Mutations in an antibody Fv designed against Legionella ribosomal protein bL12

The target is large ribosomal subunit protein bL12 from Legionella pneumophila subsp. pneumophila. The modelled site spans helices, a strand and a loop, with hydrophobic patches, exposed backbone and several glutamates.

Target sequence: MAVSKNEILETISNMTVMEVVELIEAMEEKFNVSAAAAAVAVAAPAAGAGAAAAEEQTEFTVVMTSFGSNKVNVIKAIRGITGLGLKEAKDLVEGAPSTVKEGVSKDEAASIKKELEEAGATVEVK

Starting design: VH: QVQLVQSGAEVKKPGSSVKVSCKASGYTFTGYSISWVRQAPGQGLEWIGGIILLYNVINYNAKFQGRVTITVDKSTTTAYMELSSLRSEDTAVYFCARISTRGRYLYMDVWGQGTTVTVSS VL: DIQMTQSPSSLSASVGDRVTITCKASQSIDKYLAWYQQKPGKAPKFLIYAASSLASGVPDRFSGSGSGTDFTLTISSLQPEDFATYFCQQNYDGKSTFGQGTKLEIK

In silico complex, binder last:
């Protein structure tokens, strides 16, 4: 039992819904319990529609719709987020609405949105 | 699941060129940057250059400017690094690496297995 | 261009020791610093981003600190698997520059 709680949570958070169901079945067998309530809790947002093969969005696009009132801070954030040089970052910011990232995970998109909003930008994740 | 698989080892003569491939799989290729890094025998890591795919922005280490070309083929999700006018000091293992972000901070989270390039007369 | 200088170049230590490796940037790079571990014949392994944030799965005996020009990687109690070469890397200016590396050897 050398695996920490956080390592378990991270592993489960990266699983597909079907992988989680398989894990629950294995846990039922190992612990001699019913996972019906656990499966509902794990799939609660989709409980009513979860039987359908509804595909959860796994790739996100981050769009900066406006740089707001503090352009300099937004440029600094964009340089870090994108790896662009000052000129390219300035052009991206001044050209808002601009795509900042695409094809990233939900957590990556959220972290970028938070960073840009703290710098003063208006951001949409889609 | 995320993988970068590089082309095989190369033996080259001085003055020639080498083109190393880096096939990406398991993620959206255009969502991440690719960086190229080399390591001469017994030496440290040396950044060669990288490409920010979303904007088609390429940055090179000035040391290699004029001898290196980084390209991508989005249809095959493959990055390439070509180094020309090879010299014996270009003998190294060449790595590609994917660059991820967390907030405003970048890091090389996935590396290719490396491609050994040997330049000898 | 930004240059990264690591100290020491090599270090001998025993299992259980506390080890500190430093990295100095030629100009301020804020917290745009990552640390990598590399074992012989292998590609580098990502350890730390943003000077101090541990990558997933990295044991908490590893820690990073610093901002600006001076950065430190600390291993609080060395384990046999920690004998490797460690690299710092800046990513402040769109160009990734590595320190020369610190080889950590068993005493």
């Amino acid at each position: 039992m050398a695996v920490s709680k956080n390592e378990i949570l991270e592993t489960i958070s990266n699983m597909t819904v079907m992988e989680v169901v398989e894990l629950i079945e294995a846990m039922e067998e190992k612990f001699n319990v019913s996972a019906a309530a656990a499966a509902v809790a794990v799939a609660a947002p989709a409980a009513g529609a979860g039987a359908a093969a509804a595909e959860e969005q796994t790739e996100f696009t981050v769009v900066m719709t406006s740089f707001g009132s503090n352009k300099v801070n937004v440029i600094k954030a964009i340089r870090g987020i994108t790896g662009l040089g000052l000129k390219e970052a300035k052009d991206l910011v001044e050209g808002a609405p601009s795509t900042v990232k695409e094809g990233v995970s939900k957590d990556e998109a959220a972290s970028i949105k938070k960073e840009l909003e703290e710098a003063g930008a208006t951001v949409e994740v889609k | 699941q995320v993988q970068l698989v590089q082309s095989g080892a190369e033996v080259k003569k001085p003055g020639s060129s080498v083109k190393v491939s880096c096939k990406a799989s398991g993620y959206t290729f255009t969502g991440y940057s690719i960086s190229w890094v080399r390591q001469a025998p017994g030496q440290g890591l040396e950044w060669i250059g990288g490409i920010i795919l979303l904007y088609n922005v390429i940055n090179y280490n000035a040391k290699f400017q004029g001898r290196v070309t980084i390209t991508v083929d989005k249809s095959t999700t493959t990055a390439y690094m070509e180094l020309s006018s090879l010299r014996s000091e270009d003998t190294a293992v060449y790595f590609c690496a994917r660059i991820s972000t967390r907030g405003r901070y970048l890091y090389m989270d996935v590396w290719g297995q490396g491609t050994t390039v040997t330049v000898s007369s | 261009d930004i240059q990264m200088t690591q100290s020491p170049s090599s270090l001998s230590a025993s299992v259980g020791d506390r080890v500190t490796i430093t990295c100095k940037a030629s100009q301020s790079i804020d917290k745009y610093l990552a640390w990598y571990q590399q074992k012989p014949g292998k590609a580098p392994k990502f350890l730390i981003y943003a000077a101090s944030s541990l990558a997933s799965g990295v044991p908490d005996r590893f820690s990073g600190s610093g901002s600006g020009t001076d950065f430190t990687l600390t291993i609080s109690s060395l384990q046999p698997e920690d004998f490797a070469t460690y690299f710092c890397q800046q990513n402040y200016d769109g160009k990734s520059t590595f320190g020369q590396g610190t080889k950590l050897e068993i005493k």

All structures, and all effects on binding, are computational predictions rather than measurements. Numbering is sequential along each chain. Antibody residues are marked VH or VL, and unmarked residues are the target's.

Initially, VH Ile52, VH Tyr55 and VH Val57 gather around Leu84, and VH Tyr55 also hydrogen-bonds to the backbone of Thr99 and Val100. Each mutant is made from, and compared with, the best design so far.

Mutant 1 has asparagine in place of VH Tyr32, which hydrogen-bonds to Glu108, and lysine in place of VL Ser56, which makes no steady contact. Predicted binding seems weaker than for the starting design. Neither new residue engages the target, so losing the tyrosine's reach to Glu108 is the likelier cause.

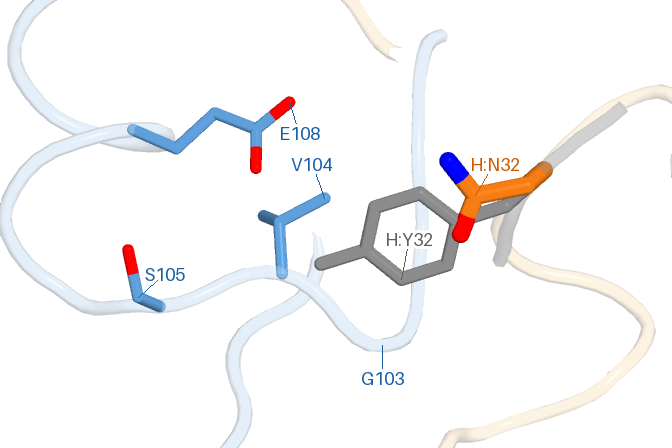
Asparagine in place of VH Tyr32 near Glu108, with the old side chain gray, the new one orange and target residues blue. Dashes in these pictures mark polar contacts in a single prediction; the text follows the consensus of the predictions, so the two can differ.

Mutant 2 has aspartate in place of VH Thr30, lysine in place of VH Arg104 and histidine in place of VL Tyr32. The threonine hydrogen-bonds to Glu102, the arginine lies against Ala77 and Gly80 and forms a salt bridge with Glu115, and the tyrosine contacts Gly80. Against the starting design, this mutant likely ties on predicted binding, and it is not kept. The aspartate brings a like charge near Glu102, the lysine meets Glu115 without a salt bridge, and the histidine only grazes Gly80. The contacts do not explain why this is tolerated.

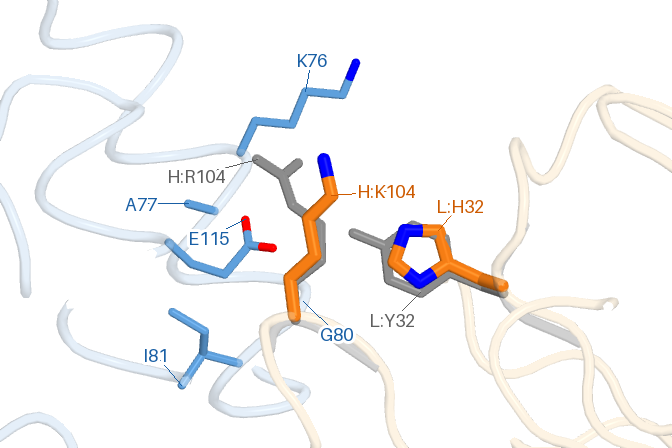
Lysine in place of VH Arg104 and histidine in place of VL Tyr32, with Gly80 and Glu115.

Mutant 3 has alanine in place of VH Val57, which rests on Leu84, and phenylalanine in place of the noncontacting VL Leu33. Predicted binding drops. Alanine hardly reaches Leu84, the antibody shifts, and hydrogen bonds to Glu59 and Glu102 disappear. Reduced hydrophobic cover of Leu84 may be responsible, though neither mutation is tested alone.

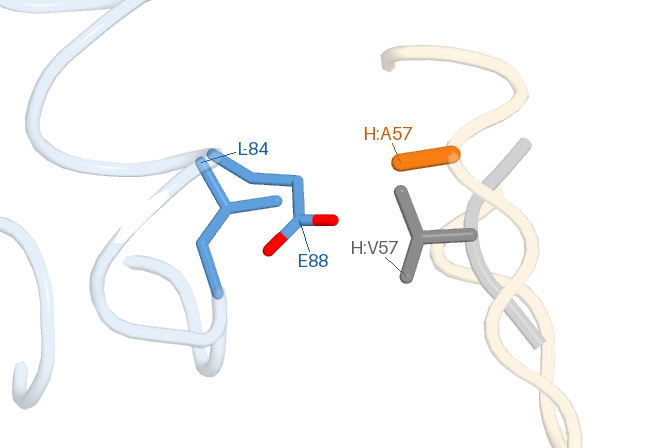
Alanine in place of VH Val57, with Leu84 and Glu88.

Mutant 4 has tyrosine in place of VH Leu54, glutamine in place of VH Arg104 and histidine in place of VL Ser56. The leucine lies against Lys101 and Glu102, the arginine pairs with Glu115, and the serine has no partner. Together, these mutations greatly impair predicted binding. No reliable arrangement of the complex emerges, leaving crowding at the strand and the lost charge only as possibilities.

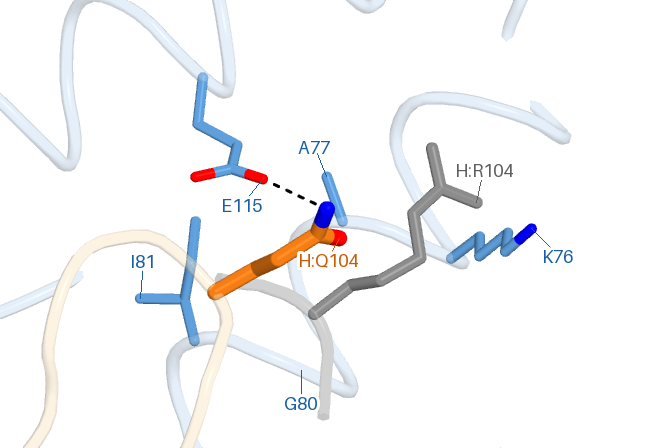
Glutamine in place of VH Arg104, with Ala77, Gly80 and Glu115.

Mutant 5 has asparagine in place of both VH Ser100, which grazes Glu108, and VH Leu106, which skims Gly80, Ile81 and Gly83. Predicted binding seems stronger than for the starting design, and both mutations are carried forward. VH Asn100 hydrogen-bonds to Glu108 and VH Asn106 to the Gly80 backbone. The amides probably help by turning marginal contacts into directed bonds, although their shares cannot be separated.

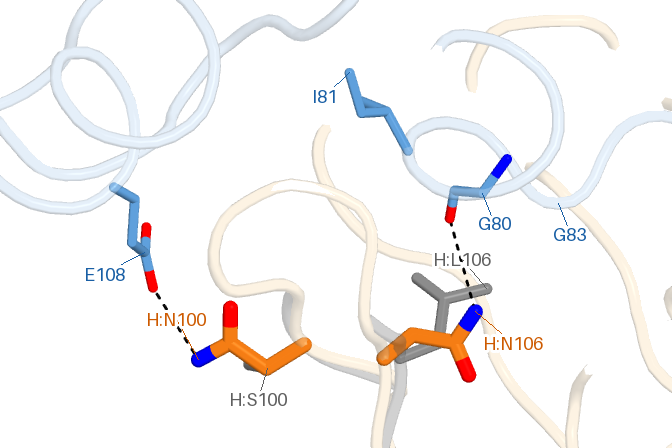
Asparagine in place of VH Ser100 and VH Leu106, with Gly80 and Glu108.

Mutant 6 has tyrosine in place of VH Val57, histidine in place of VH Asn100 and tyrosine in place of VH Thr101. The valine contacts Leu84, the asparagine bonds to Glu108, and the threonine brushes Ile81, Lys101 and Glu108. Against mutant 5, it likely loses heavily on predicted binding. The histidine keeps the Glu108 bond, VH Tyr57 adds Glu88, and VH Tyr101 presses against Ile81, Thr82 and Lys101. However, VH Gly103 loses its backbone hydrogen bond to Ser111, suggesting that the added bulk displaces CDR-H3.

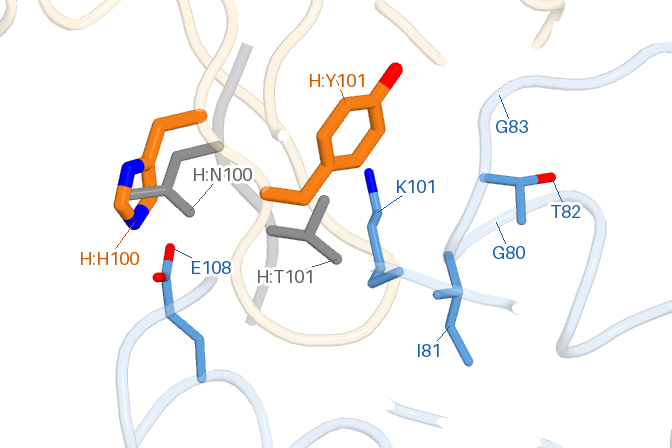
Histidine in place of VH Asn100 and tyrosine in place of VH Thr101, with Ile81, Lys101 and Glu108.

Mutant 7 has aspartate in place of VH Asn100 and proline in place of VH Gly103, the hydrogen-bond partners of Glu108 and Ser111 respectively. Predicted binding drops sharply, and the antibody's placement becomes uncertain. Aspartate may repel Glu108, while proline restricts the backbone and lacks an amide hydrogen to donate.

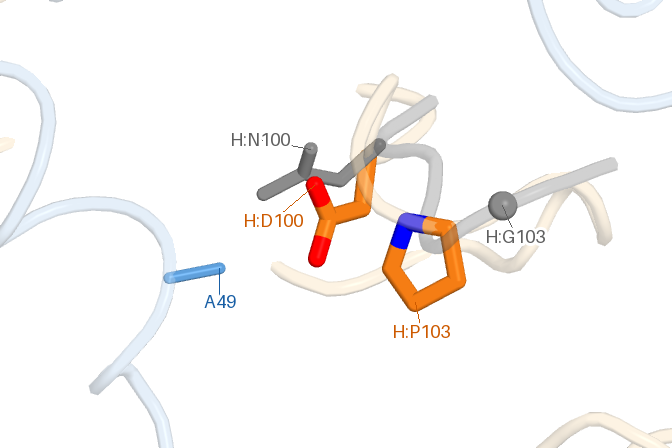
Aspartate in place of VH Asn100 and proline in place of VH Gly103, with Ala49 and the previous antibody overlaid on the new pose.

Mutant 8 has lysine in place of VH Thr30, which bonds to Glu102, and histidine in place of VH Arg104, which pairs with Glu115. These mutations severely impair modelled binding. No dependable contacts can be read, but lysine may be too long for its position, and the mostly neutral histidine may suit Glu115 poorly.

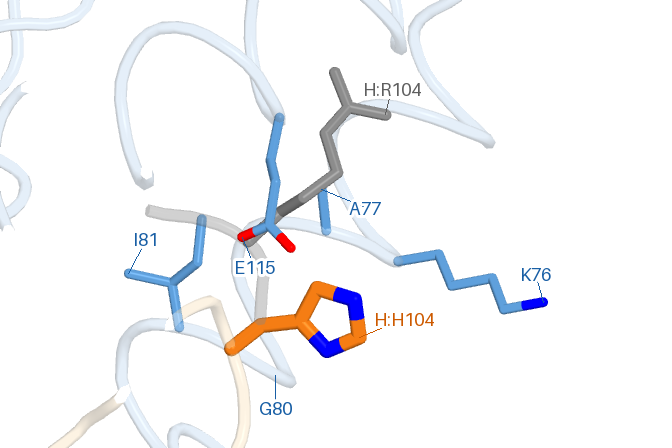
Histidine in place of VH Arg104, with Ala77, Gly80 and Glu115.

Mutant 9 has asparagine in place of VH Gly31, which skims Lys101, Glu102 and Val104, and phenylalanine in place of VH Val57, beside Leu84. Predicted binding seems far weaker than for the best design so far. The complex is poorly defined, and either larger side chain might lack room.

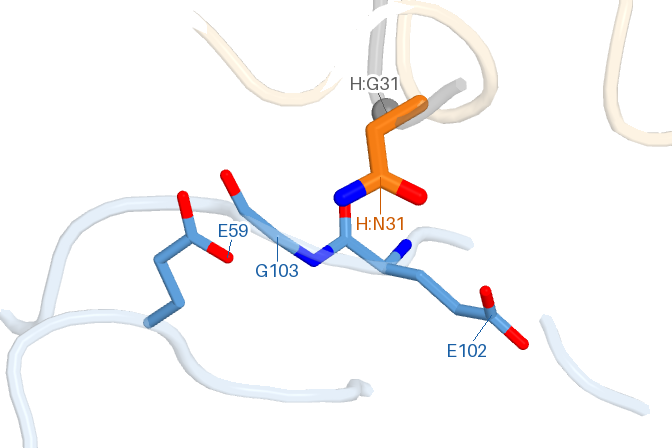
Asparagine in place of VH Gly31, with Glu59, Glu102 and Gly103.

Mutant 10 has threonine in place of VH Tyr32, glutamine in place of VH Leu54 and lysine in place of VH Asn100. The tyrosine and asparagine both bond to Glu108, while the leucine covers Thr99, Lys101 and Glu102. Against mutant 5, it likely loses by a wide margin on computed binding. The glutamine bonds to the strand's backbone and the lysine forms a salt bridge with Glu108, but the threonine makes no steady contact and VH Thr30 releases Glu102. The new polar contacts apparently cannot offset a loosened CDR-H1.

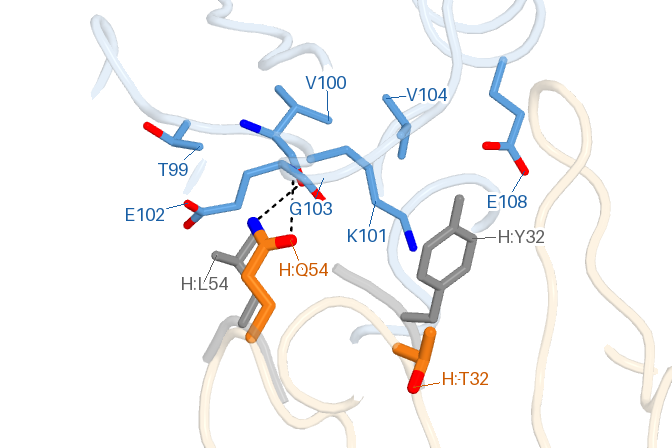
Threonine in place of VH Tyr32 and glutamine in place of VH Leu54, with Val100, Glu102 and Glu108.

Mutant 11 has glutamine in place of VH Thr28, which bonds to Glu59 and touches Gly103, and tyrosine in place of VH Arg104, the partner of Glu115. Predicted binding drops. The glutamine finds no partner, while the tyrosine bonds to Glu115 and lies on Ser111 and Ile112. The antibody shifts, pairing VH Arg102 with Glu59 but breaking CDR-H1 bonds to Glu102 and Glu108, which plausibly outweighs the gains.

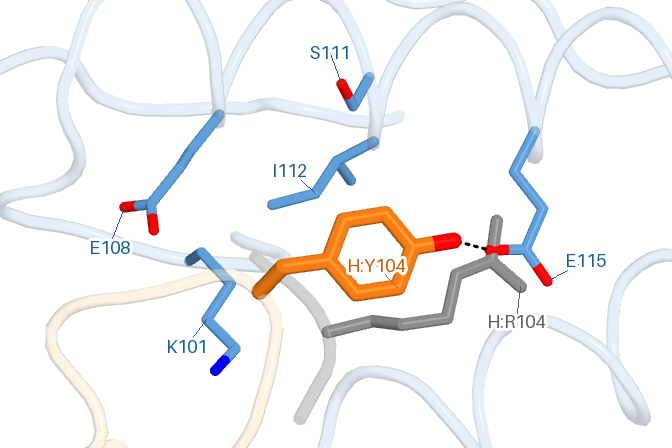
Tyrosine in place of VH Arg104, with Ser111, Ile112 and Glu115 and the previous antibody overlaid on the new pose.

Mutant 12 has histidine in place of VH Leu54, aspartate in place of VH Thr101 and leucine in place of VH Arg102. The original leucine covers the strand, the threonine sits near Glu108, and the arginine grazes Ser111. The combination greatly impairs predicted binding and yields no trustworthy docking. A more negative CDR-H3 may be unfavorable beside these glutamates.

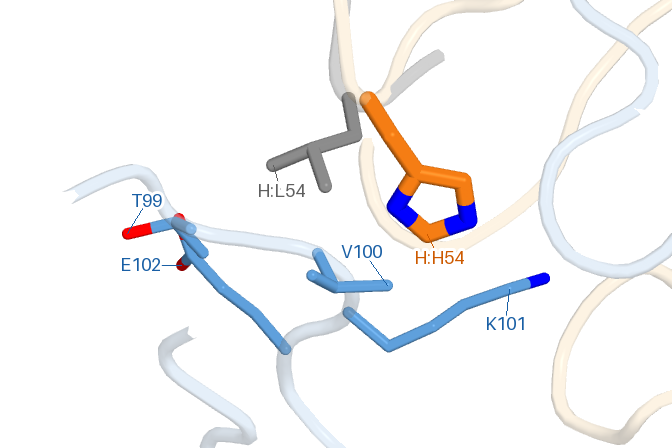
Histidine in place of VH Leu54, with Thr99, Lys101 and Glu102.

Mutant 13 has tyrosine in place of VH Arg102, which grazes Ser111, and glutamine in place of the noncontacting VL Asn91. Predicted binding seems stronger than for mutant 5, and both mutations are kept. The tyrosine rests against Ser111 and VH Thr101 settles onto Ile81, while the glutamine makes no steady contact. Closer packing on the helices is a plausible reason, though an indirect VL contribution is possible.

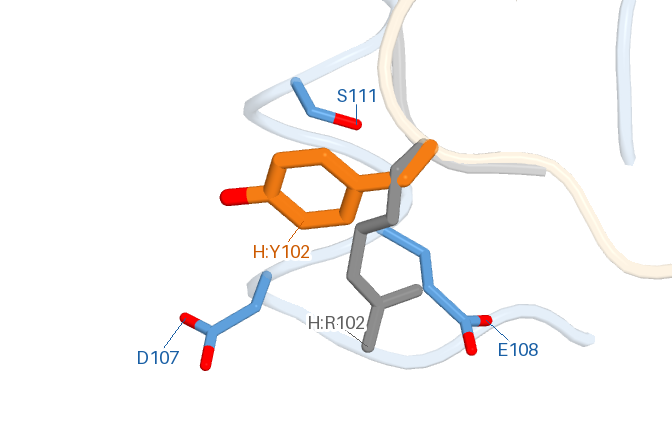
Tyrosine in place of VH Arg102, with Glu108 and Ser111 and the previous antibody overlaid on the new pose.

Mutant 14 has serine in place of VH Thr30, which bonds to Glu102, with phenylalanine in place of VL Leu33 and asparagine in place of VL Ser53, both noncontacting. Predicted binding rises over mutant 13, and all three are kept. Serine preserves the Glu102 bond. Neither new VL residue engages the target, yet VL Asp93 gains a salt bridge with Arg79 and VL Gly94 a backbone hydrogen bond with Gly83, suggesting an indirect adjustment of CDR-L3. The phenylalanine also occurs in mutant 3, so it does not guarantee a gain.

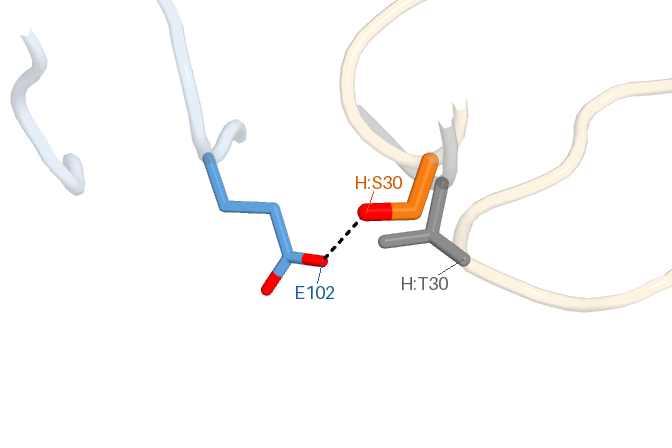
Serine in place of VH Thr30, with Glu102.

Mutant 15 has tyrosine in place of VH Gly31, valine in place of VH Asn106 and leucine in place of VL Asp93. The glycine skims Lys101 and Glu102, the asparagine bonds to Gly80, and the aspartate pairs with Arg79. Against mutant 14, it likely loses badly on predicted binding. Its placement is unreliable, but valine and leucine cannot make those polar bonds, and tyrosine may crowd the strand.

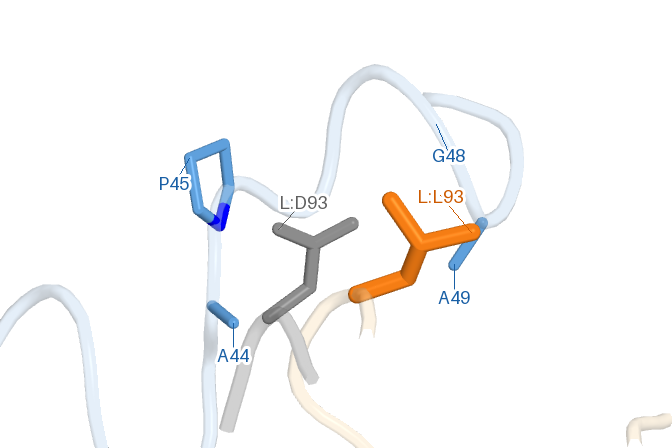
Leucine in place of VL Asp93, with Ala44, Pro45 and Ala49 and the previous antibody overlaid on the new pose.

Mutant 14 is the best overall and is predicted to bind far better than the starting design. It carries VH Ser30, VH Asn100, VH Tyr102, VH Asn106, VL Phe33, VL Asn53 and VL Gln91.

Final design: VH: QVQLVQSGAEVKKPGSSVKVSCKASGYTFSGYSISWVRQAPGQGLEWIGGIILLYNVINYNAKFQGRVTITVDKSTTTAYMELSSLRSEDTAVYFCARINTYGRYNYMDVWGQGTTVTVSS VL: DIQMTQSPSSLSASVGDRVTITCKASQSIDKYFAWYQQKPGKAPKFLIYAASNLASGVPDRFSGSGSGTDFTLTISSLQPEDFATYFCQQQYDGKSTFGQGTKLEIK

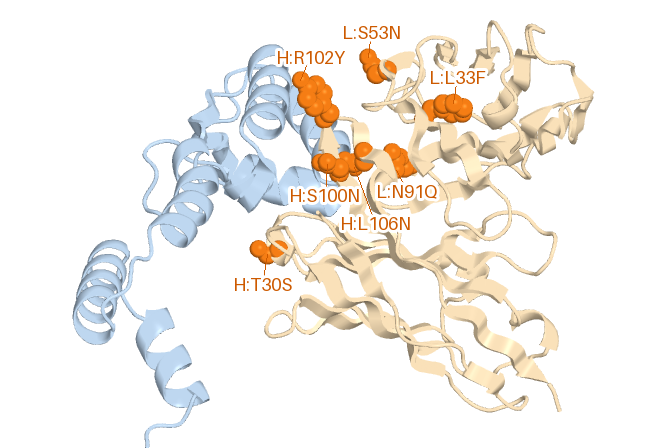
The final complex, with the target pale blue, the antibody pale orange and side chains that differ from the start as orange spheres.

The predictions favor a hydrophobic CDR-H2, with VH Ile52, VH Tyr55 and VH Val57 around Leu84 and VH Leu54 on the strand. They favor small hydroxyl side chains at VH 28 and VH 30 for Glu59 and Glu102, and the neutral donors VH Tyr32 and VH Asn100 for Glu108. Along the helices, the preferred set is VH Tyr102 and VH Gly103 at Ser111, VH Asn106 at Gly80, VL Asp93 at Arg79, and a long, positive side chain at VH 104 near Glu115. Changes to avoid, each seen only alongside others, are enlarging VH Gly31, resizing VH Val57, making VH 54 polar or aromatic, charging VH 100, putting proline at VH 103 and neutralizing VH 104. Added contacts are not favored when they cost established hydrogen bonds.